User: The target is serine acetyltransferase from Bacteroidota: MINSKDSYKHFLSEDKKALNIVETNKISISLNPYNIDLEIWRFQIQLRKCEYLYNLNKKNILWKLKKFFAARLFKKLSCKLGFTIDPNCFGEGLRIAHRGTIVVNGRARIGTNCTINACVNIGATPGFDDAVPTIGNNVYIGPGAKIYGKIYIADGCIIGANAVVNKDCLETNMLLIGIPAIARKPKSN

The starting binder is a nanobody: QVQLQESGGGLVQAGGSLRLSCAASRSISNFIQMNWYRQPPGMQRELVATIFINNSTKYADSVKGRFTISRDRARNTVYLQMNSLKPEDTGVYYCNAAKVIEEEGDAYDYWGQGTQVTVSS

Computed backbone of the complex, before any changes:
């Protein structure tokens, strides 16, 4: 969770690294906004800025103005890219792989260095607002995955394309595939 | 199918350096992780270093600070820079990769044939 200027800078640094963004000056990034990798990066910058501003939540007028404008730009980028992702759902080093619909329940918690693809839903059990997933570190979430319920997914797990994950996976580095998903080790070729 | 080919092994004196390469026959852009393992003489294979798709890295305690894993996506190659080598680093080094096959919703685990590293005292 971002709770200081130092943690805010750290989250930005880790996200930039995760997206493999080559260092360019601030002006160069602003003048070339149509590169798709840079569009994802711009979204993640605003995601972390909203986390910083809303978590510290200072009460002066300048801070309130910063929150208002940051939230407006964040919403604009979210709508453009198809993302429903609340602040504080993801640890640092987030890699959003593509634009496209991603819906994450605001109570869900996902660890560091997550890779998430498009057409993913991370949600509550219908009718049980608090029954949301907790996902560990270094998890890969394949396109079209549906992850829901009060479940835990251990570190390093791989969630396959179109998998429906509704049960715990407590063992690290497992592959979760199918409808409903079943845990097994990756095949050796 | 993916083929992994290691190179860069050899004989080196203690304190020296080697750089191992692992060339993949296909794009490594979708590899969720690539690993280096080693098998010392008469011992079980052990994990040495990992690089994840999001560029996070992880190292065995015995090599931390001395070894660096890196990746060149344009060349489909993963490297292991091994500095301050010790005789106990002697062994066969294997490249390993996990790739997701999106159309199958599955993942595959590929291994190279290995390259010998010998560190003399």
């Amino acid at each position: 969770m971002i709770n200081s200027k130092d943690s805010y800078k750290h989250f930005l640094s880790e996200d930039k690294k995760a997206l493999n963004i080559v260092e360019t000056n601030k002006i160069s990034i602003s003048l070339n906004p149509y590169n798709i990798d840079l569009e994802i990066w711009r979204f993640q910058i605003q995601l972390r800025k909203c986390e910083y501003l809303y978590n510290l939540n200072k009460k002066n007028i300048l801070w309130k103005l910063k929150k208002f404008f940051a939230a407006r730009l964040f919403k604009k980028l979210s709508c453009k890219l198809g993302f429903t992702i609340d602040p504080n759902c993801f640890g640092e080093g987030l890699r959003i792989a593509h634009r496209g619909t991603i819906v994450v329940n605001g109570r869900a918690r996902i660890g560091t260095n997550c890779t998430i693809n498009a057409c993913v839903n991370i949600g509550a059990t219908p009718g049980f607002d608090d029954a949301v997933p907790t996902i560990g570190n270094n998890v890969y979430i394949g396109p079209g995955a549906k992850i829901y319920g009060k479940i835990y997914i251990a570190d390093g797990c791989i969630i396959g394309a179109n998998a429906v994950v509704n049960k715990d996976c407590l063992e690290t580095n497992m592959l979760l595939i199918g409808i409903p998903a079943i845990a097994r080790k990756p095949k050796s070729n | 199918q993916v083929q992994l080919q290691e190179s860069g092994g050899g004989l080196v004196q203690a304190g020296g350096s080697l750089r191992l390469s692992c060339a993949a026959s296909r794009s490594i852009s979708n590899f969720i992780q690539m690993n280096w393992y080693r098998q010392p003489p008469g011992m079980q294979r052990e994990l040495v270093a990992t690089i994840f798709i999001n560029n996070s890295t992880k190292y065995a305690d015995s090599v931390k600070g001395r070894f660096t894993i890196s990746r060149d996506r344009a060349r489909n190659t993963v490297y292991l820079q091994m500095n301050s080598l010790k005789p106990e680093d002697t062994g066969v080094y294997y490249c390993n990769a996990a790739k997701v096959i999106e159309e199958e919703g599955d993942a595959y685990d590929y291994w190279g044939q290995g390259t010998q590293v010998t560190v003399s005292s």

Where do they meet?

Advisor: The binder's CDR2 loop lies against target Lys17, Ala18, Arg95, Asn113 and Asn138. CDR1 and CDR3 share target Tyr140, and CDR3 continues along the target's tail, around Lys187 and Asn189. Numbering is sequential along each chain, rather than by an antibody scheme. All structures and binding outcomes here are computed predictions, not measurements.

User: Binder Asp106 forms salt bridges with target Arg184 and Lys187, and binder Tyr108 rests against that lysine. Would Asp106Phe with Tyr108Arg, both in CDR3, make the binder better?

Advisor: Probably not; it looks far worse than the start, which remains the parent, meaning the best design so far. The variant cannot be placed reliably, so its contacts are unknown. Removing a negative charge and adding a positive one beside two basic target residues is a plausible cause.

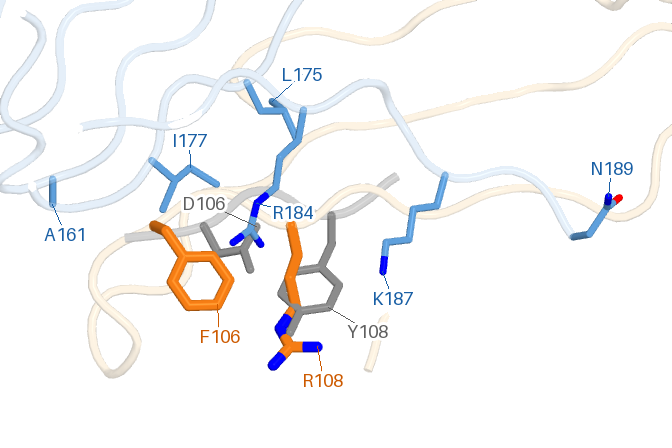
Asp106Phe and Tyr108Arg near target Arg184 and Lys187, with old side chains gray, new ones orange and target residues blue. Each close-up shows one of several predicted models, with close polar atoms joined by dashes; the discussion ignores those that don't recur across predictions.

User: At the same two positions by target Lys187, is the Asp106Glu and Tyr108Leu version a better binder than the parent?

Advisor: No, it is predicted to be poorer, and the parent stays. Again there is no trustworthy structure. Glutamate preserves the charge, which casts suspicion on the leucine, but the two effects are not separated.

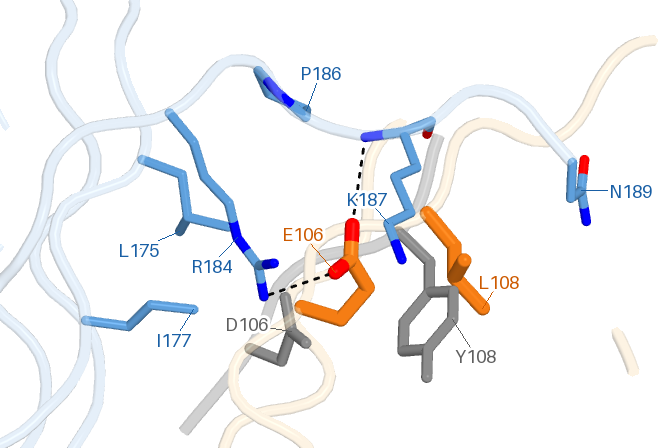
Asp106Glu and Tyr108Leu with target Arg184, Lys187 and Asn189.

User: Binder Asp109 makes backbone-to-backbone hydrogen bonds with target Lys187 and Asn189. Explain whether Asp109His gains or loses affinity.

Advisor: It gains predicted affinity and becomes the parent. The backbone bonds persist, and histidine also lies against target Pro186. Contact between the two rings probably accounts for the gain.

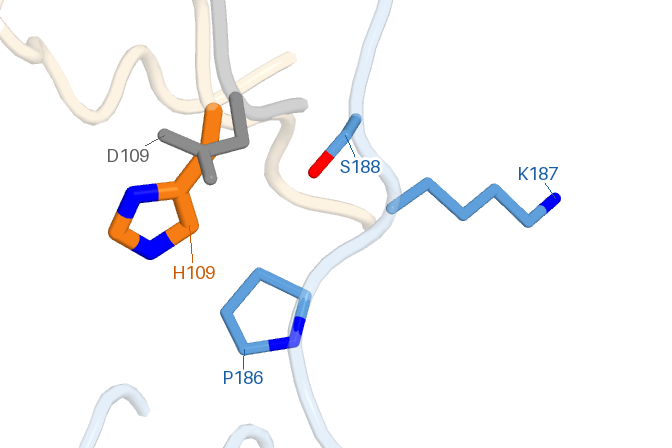
Asp109His beside target Pro186, Lys187 and Ser188.

User: In CDR3, Gly105 only grazes target Gly160, Ala161 and Ile177, while Asp106 pairs with target Arg184 and Lys187. Might Gly105Asn with Asp106Glu bind more poorly?

Advisor: No; it is expected to bind better, and both replacements are carried forward. Asn105 hydrogen-bonds to the backbone of Ala161 and touches Ile177. Glu106 keeps both salt bridges and lies along Lys187, and binder Ala107 gains contact with target Pro186. The pair seems to fill unused space while preserving the charge pairing, though neither replacement can be credited alone.

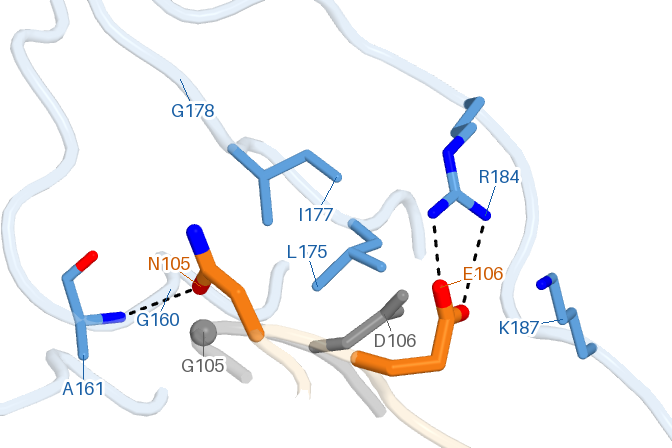
Gly105Asn and Asp106Glu among target Ala161, Ile177, Arg184 and Lys187.

User: Next to the salt-bridging Glu106, binder Ala107 touches target Leu175 and Pro186 and shares a backbone hydrogen bond with Lys187. Claim: Glu106Leu with Ala107Gln beats the parent. Agree or disagree?

Advisor: Disagree; predicted binding is far worse, so the parent stands. Leu106 touches Lys187 but cannot form salt bridges. Gln107 keeps the backbone bond and Pro186, trading Leu175 for target Ile158. Farther off, binder Asn55 and Arg73 lose hydrogen bonds to target Asn20, as does binder Ser56 to target Asn113. Lost charge, added bulk or both may shift how the binder sits.

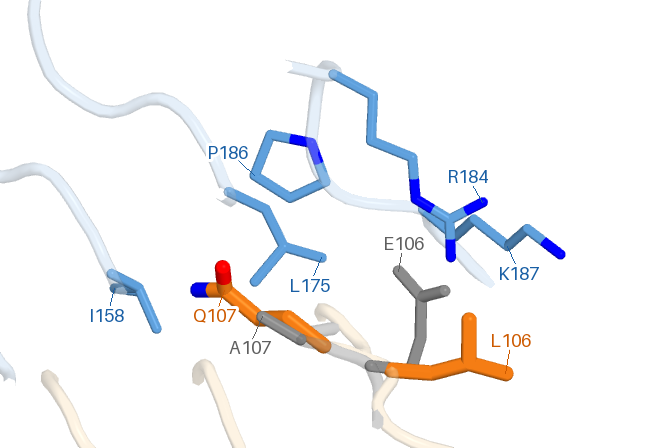
Glu106Leu and Ala107Gln with target Ile158, Leu175, Arg184 and Lys187.

User: Glu102, in CDR3, hydrogen-bonds to target Tyr140 and touches Pro143. Could Glu102Asp cost the binder some of its grip?

Advisor: No, the modelled grip stays about as before, and the parent keeps glutamate. Aspartate makes the same contacts, suggesting that either acid can reach. Binder Val100 picks up target Ile158, while binder Ser56 loses its packing against target Asn113.

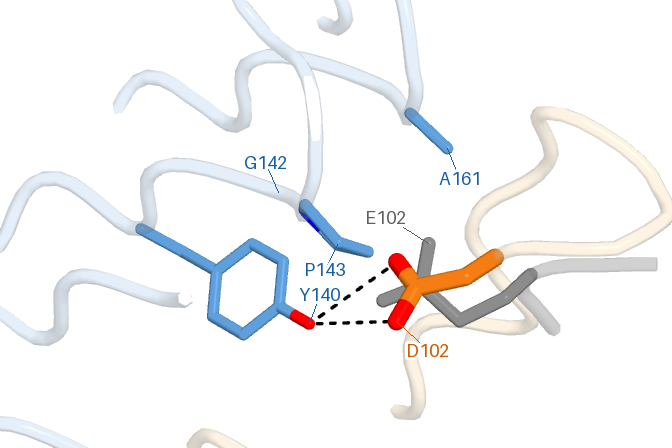
Glu102Asp beside target Tyr140 and Pro143.

User: Binder Tyr108 lies against target Lys187, and binder Tyr110 against target Asn189. Would Tyr108Val with Tyr110Leu improve things?

Advisor: Probably not; the prediction is worse, and neither is kept. Both new residues touch the same partners, but binder Glu106 loses its salt bridge to Lys187, and binder Asn55 and Arg73 lose their hydrogen bonds to target Asn20. The smaller, branched side chains may support the loop less well, although either could be responsible.

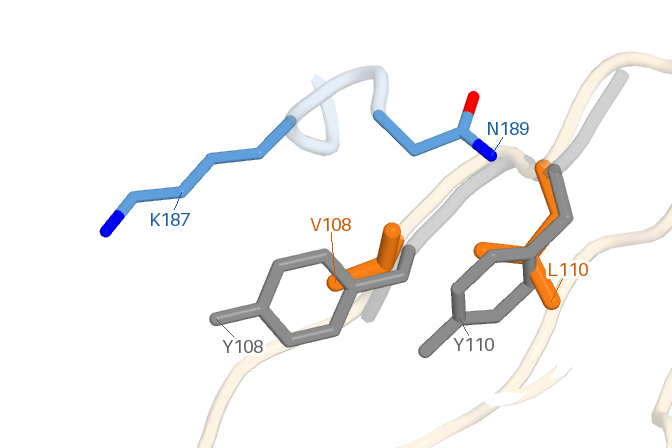
Tyr108Val and Tyr110Leu with target Lys187 and Asn189.

User: Phe52, in CDR2, rests on target Asn138. Is the Phe52Trp version a better binder than the parent?

Advisor: Yes, it is predicted to be the better binder, and it takes over as parent. Tryptophan has the same partner, so no new contact explains the gain. Its broader ring may cover the asparagine more fully.

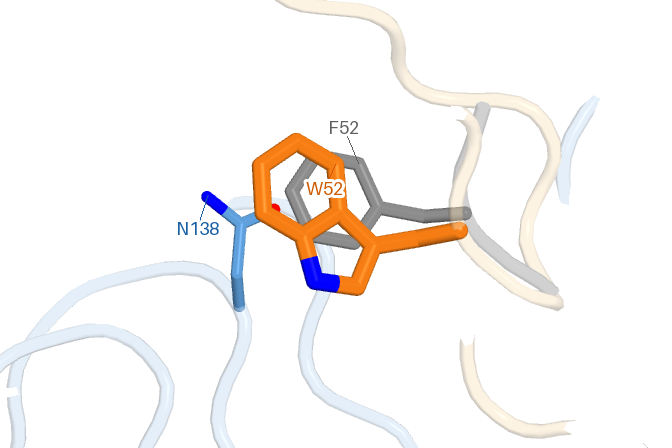
Phe52Trp next to target Asn138.

User: Its neighbor Ile53 leans on target Arg95. Explain whether Ile53Arg gains or loses affinity.

Advisor: It loses a great deal of predicted affinity, so isoleucine stays. The new arginine puts a positive charge close to Arg95, and binder Asn55 loses its contacts with target Lys17 and Asn20. Repulsion probably dislodges this part of CDR2.

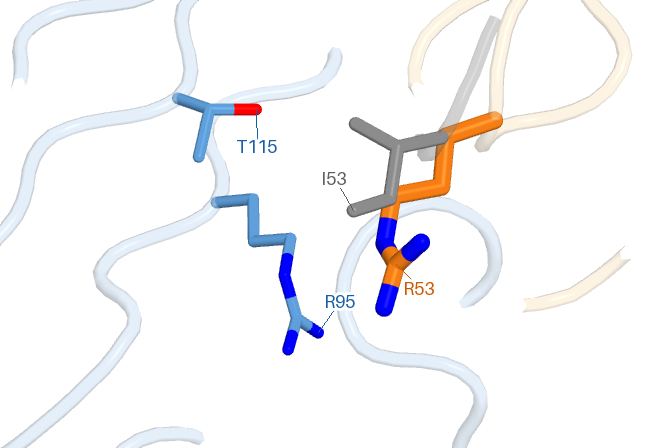
Ile53Arg with target Arg95 and Thr115.

User: Binder Glu102 still meets target Tyr140 and Pro143. With Trp52 now in the parent, might Glu102Asp bind more poorly?

Advisor: No; binding is expected to be similar, and the parent is unchanged. Aspartate holds both contacts and adds target Ala161, while binder Val100 again reaches target Ile158. Those additions apparently count for little.

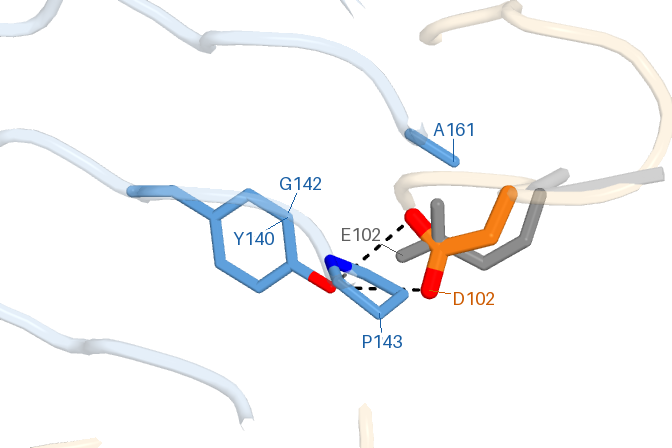
Glu102Asp among target Tyr140, Pro143 and Ala161.

User: Asn54, in CDR2, sits against target Ala18, Arg95 and Asn113 and hydrogen-bonds to the backbones of Gly93 and Asn113. Claim: Asn54His is a better binder. Agree or disagree?

Advisor: Disagree; it is computed to bind far worse and is dropped. Histidine retains everything except the Gly93 bond. That small difference hardly explains so large a fall, but the ring may be too bulky for this spot.

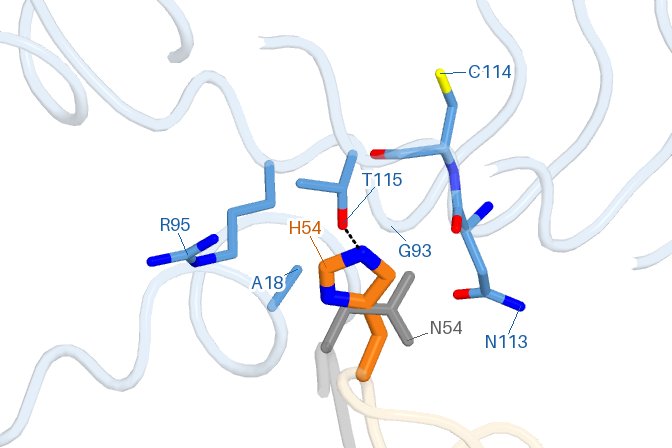
Asn54His among target Ala18, Gly93, Arg95 and Asn113.

User: Returning to binder Tyr108, against target Lys187, could Tyr108Met alone loosen the grip?

Advisor: No, the predicted grip is much the same, and tyrosine stays. Methionine touches Lys187 and also target Ser188. An aromatic ring therefore seems unnecessary here, perhaps because a long, flexible side chain can lie along the lysine equally well.

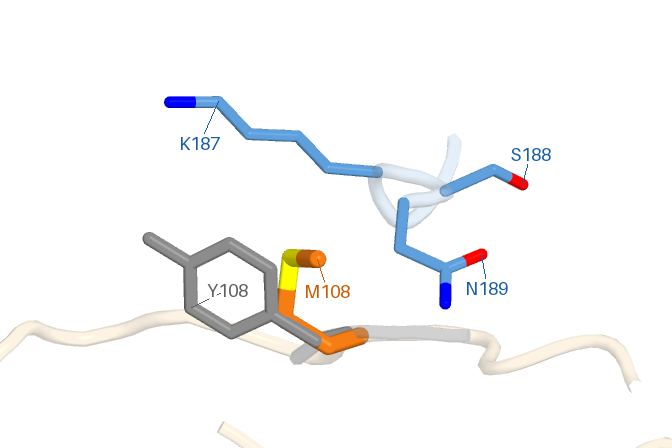
Tyr108Met beside target Lys187, Ser188 and Asn189.

User: Ile32, in CDR1, contacts target Tyr140 and Ile158. Would Ile32Trp make the binder better?

Advisor: Probably not; it looks worse in the prediction, so the parent stands. Tryptophan keeps both partners and adds target Asn138 and Val139, and binder Val100 reaches Ile158. These contacts do not explain the decline. The large ring may fit awkwardly despite touching more of the target.

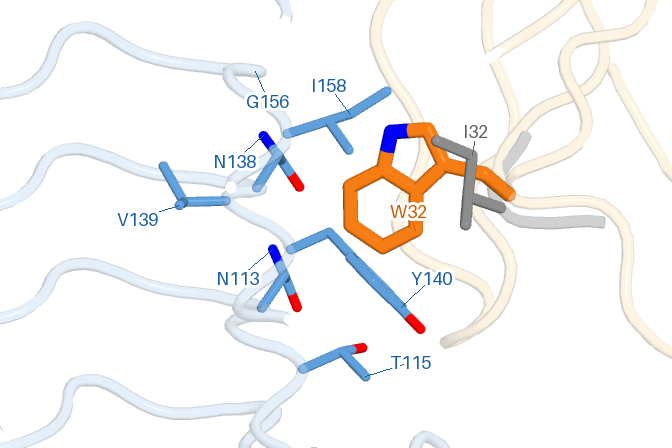
Ile32Trp with target Asn138, Val139, Tyr140 and Ile158.

User: Binder Asn54 still has its hydrogen bonds to the target backbone at Gly93 and Asn113. Is the Asn54Thr version better than the parent?

Advisor: Yes, it is predicted to bind better and becomes the parent. Threonine nestles against target Ala18, Arg95 and Asn113 without either hydrogen bond, and binder Asn105 loses its bond to target Ala161, so the contacts alone offer no explanation. Since histidine and threonine both give up the Gly93 bond with opposite outcomes, a compact shape probably matters more here than hydrogen bonding.

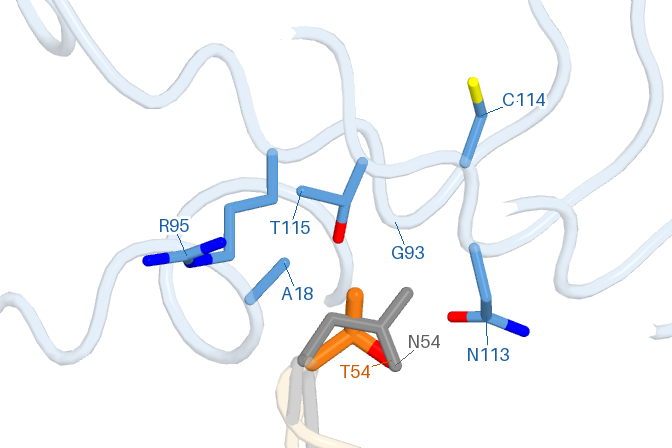
Asn54Thr among target Ala18, Gly93, Arg95 and Asn113.

User: Ser56, also in CDR2, touches target Asn113 and hydrogen-bonds to it. Explain whether Ser56Asn gains or loses affinity.

Advisor: It gains affinity in the prediction and is carried forward. Asparagine keeps those contacts and adds a hydrogen bond to target Asn138. Its longer side chain, ending in an amide that both donates and accepts, probably helps by bridging the two target asparagines. Binder framework residue Trp111 also gains a backbone hydrogen bond to target Asn189.

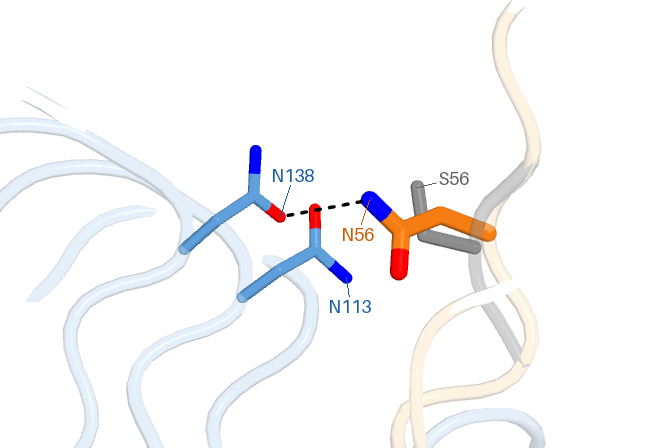
Ser56Asn with target Asn113 and Asn138.

User: Binder Ile32 rests on target Tyr140 and Ile158, while binder Glu102 hydrogen-bonds to that tyrosine and touches target Pro143. Might Ile32Gly with Glu102Leu bind more poorly?

Advisor: Yes, poorer binding is expected, and neither is kept. Gly32 has no stable contact with the target, and Leu102 retains Pro143 but loses the hydrogen bond. Both replacements take an interaction away from Tyr140, which plausibly contributes, though their shares are unknown.

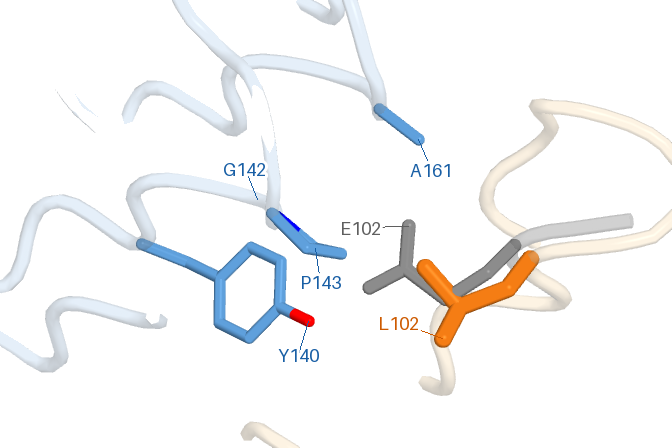
Glu102Leu beside target Tyr140 and Pro143.

User: Which design comes out best overall?

Advisor: The one carrying Phe52Trp, Asn54Thr, Ser56Asn, Gly105Asn, Asp106Glu and Asp109His. It is predicted to bind far better than the start, and its confidently modelled interface again includes the bond from binder Asn105 to target Ala161.

Its sequence is: QVQLQESGGGLVQAGGSLRLSCAASRSISNFIQMNWYRQPPGMQRELVATIWITNNTKYADSVKGRFTISRDRARNTVYLQMNSLKPEDTGVYYCNAAKVIEEENEAYHYWGQGTQVTVSS

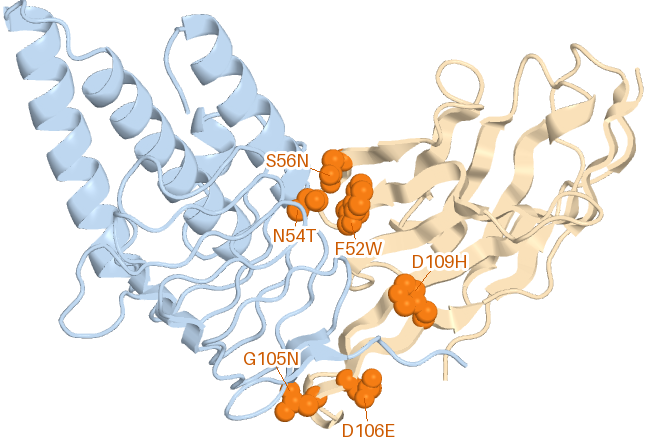
The whole final complex, with the target pale blue, the binder pale orange and side chains that differ from the start as orange spheres.

User: What does this target want from a binder?

Advisor: The predictions favor a CDR3 whose backbone pairs with the target's tail through binder positions 107 and 109, with histidine at 109 against target Pro186. They favor Asn105 together with an acid at 106 facing target Arg184 and Lys187, followed by a small Ala107. Position 108 accepts tyrosine or methionine. Around target Tyr140, they favor a medium-sized hydrophobic residue at binder position 32 and either acid at 102. In CDR2, they favor a broad aromatic ring at 52, an uncharged isoleucine at 53, a compact threonine at 54 and an amide at 56 that reaches target Asn113 and Asn138.

They argue against positive charge beside target Arg95 and against bulky rings at binder positions 32 and 54. Less certainly, because these replacements come in pairs, they also discourage removing the acid at 106, putting smaller branched residues at 108 and 110, and stripping away the contacts around target Tyr140.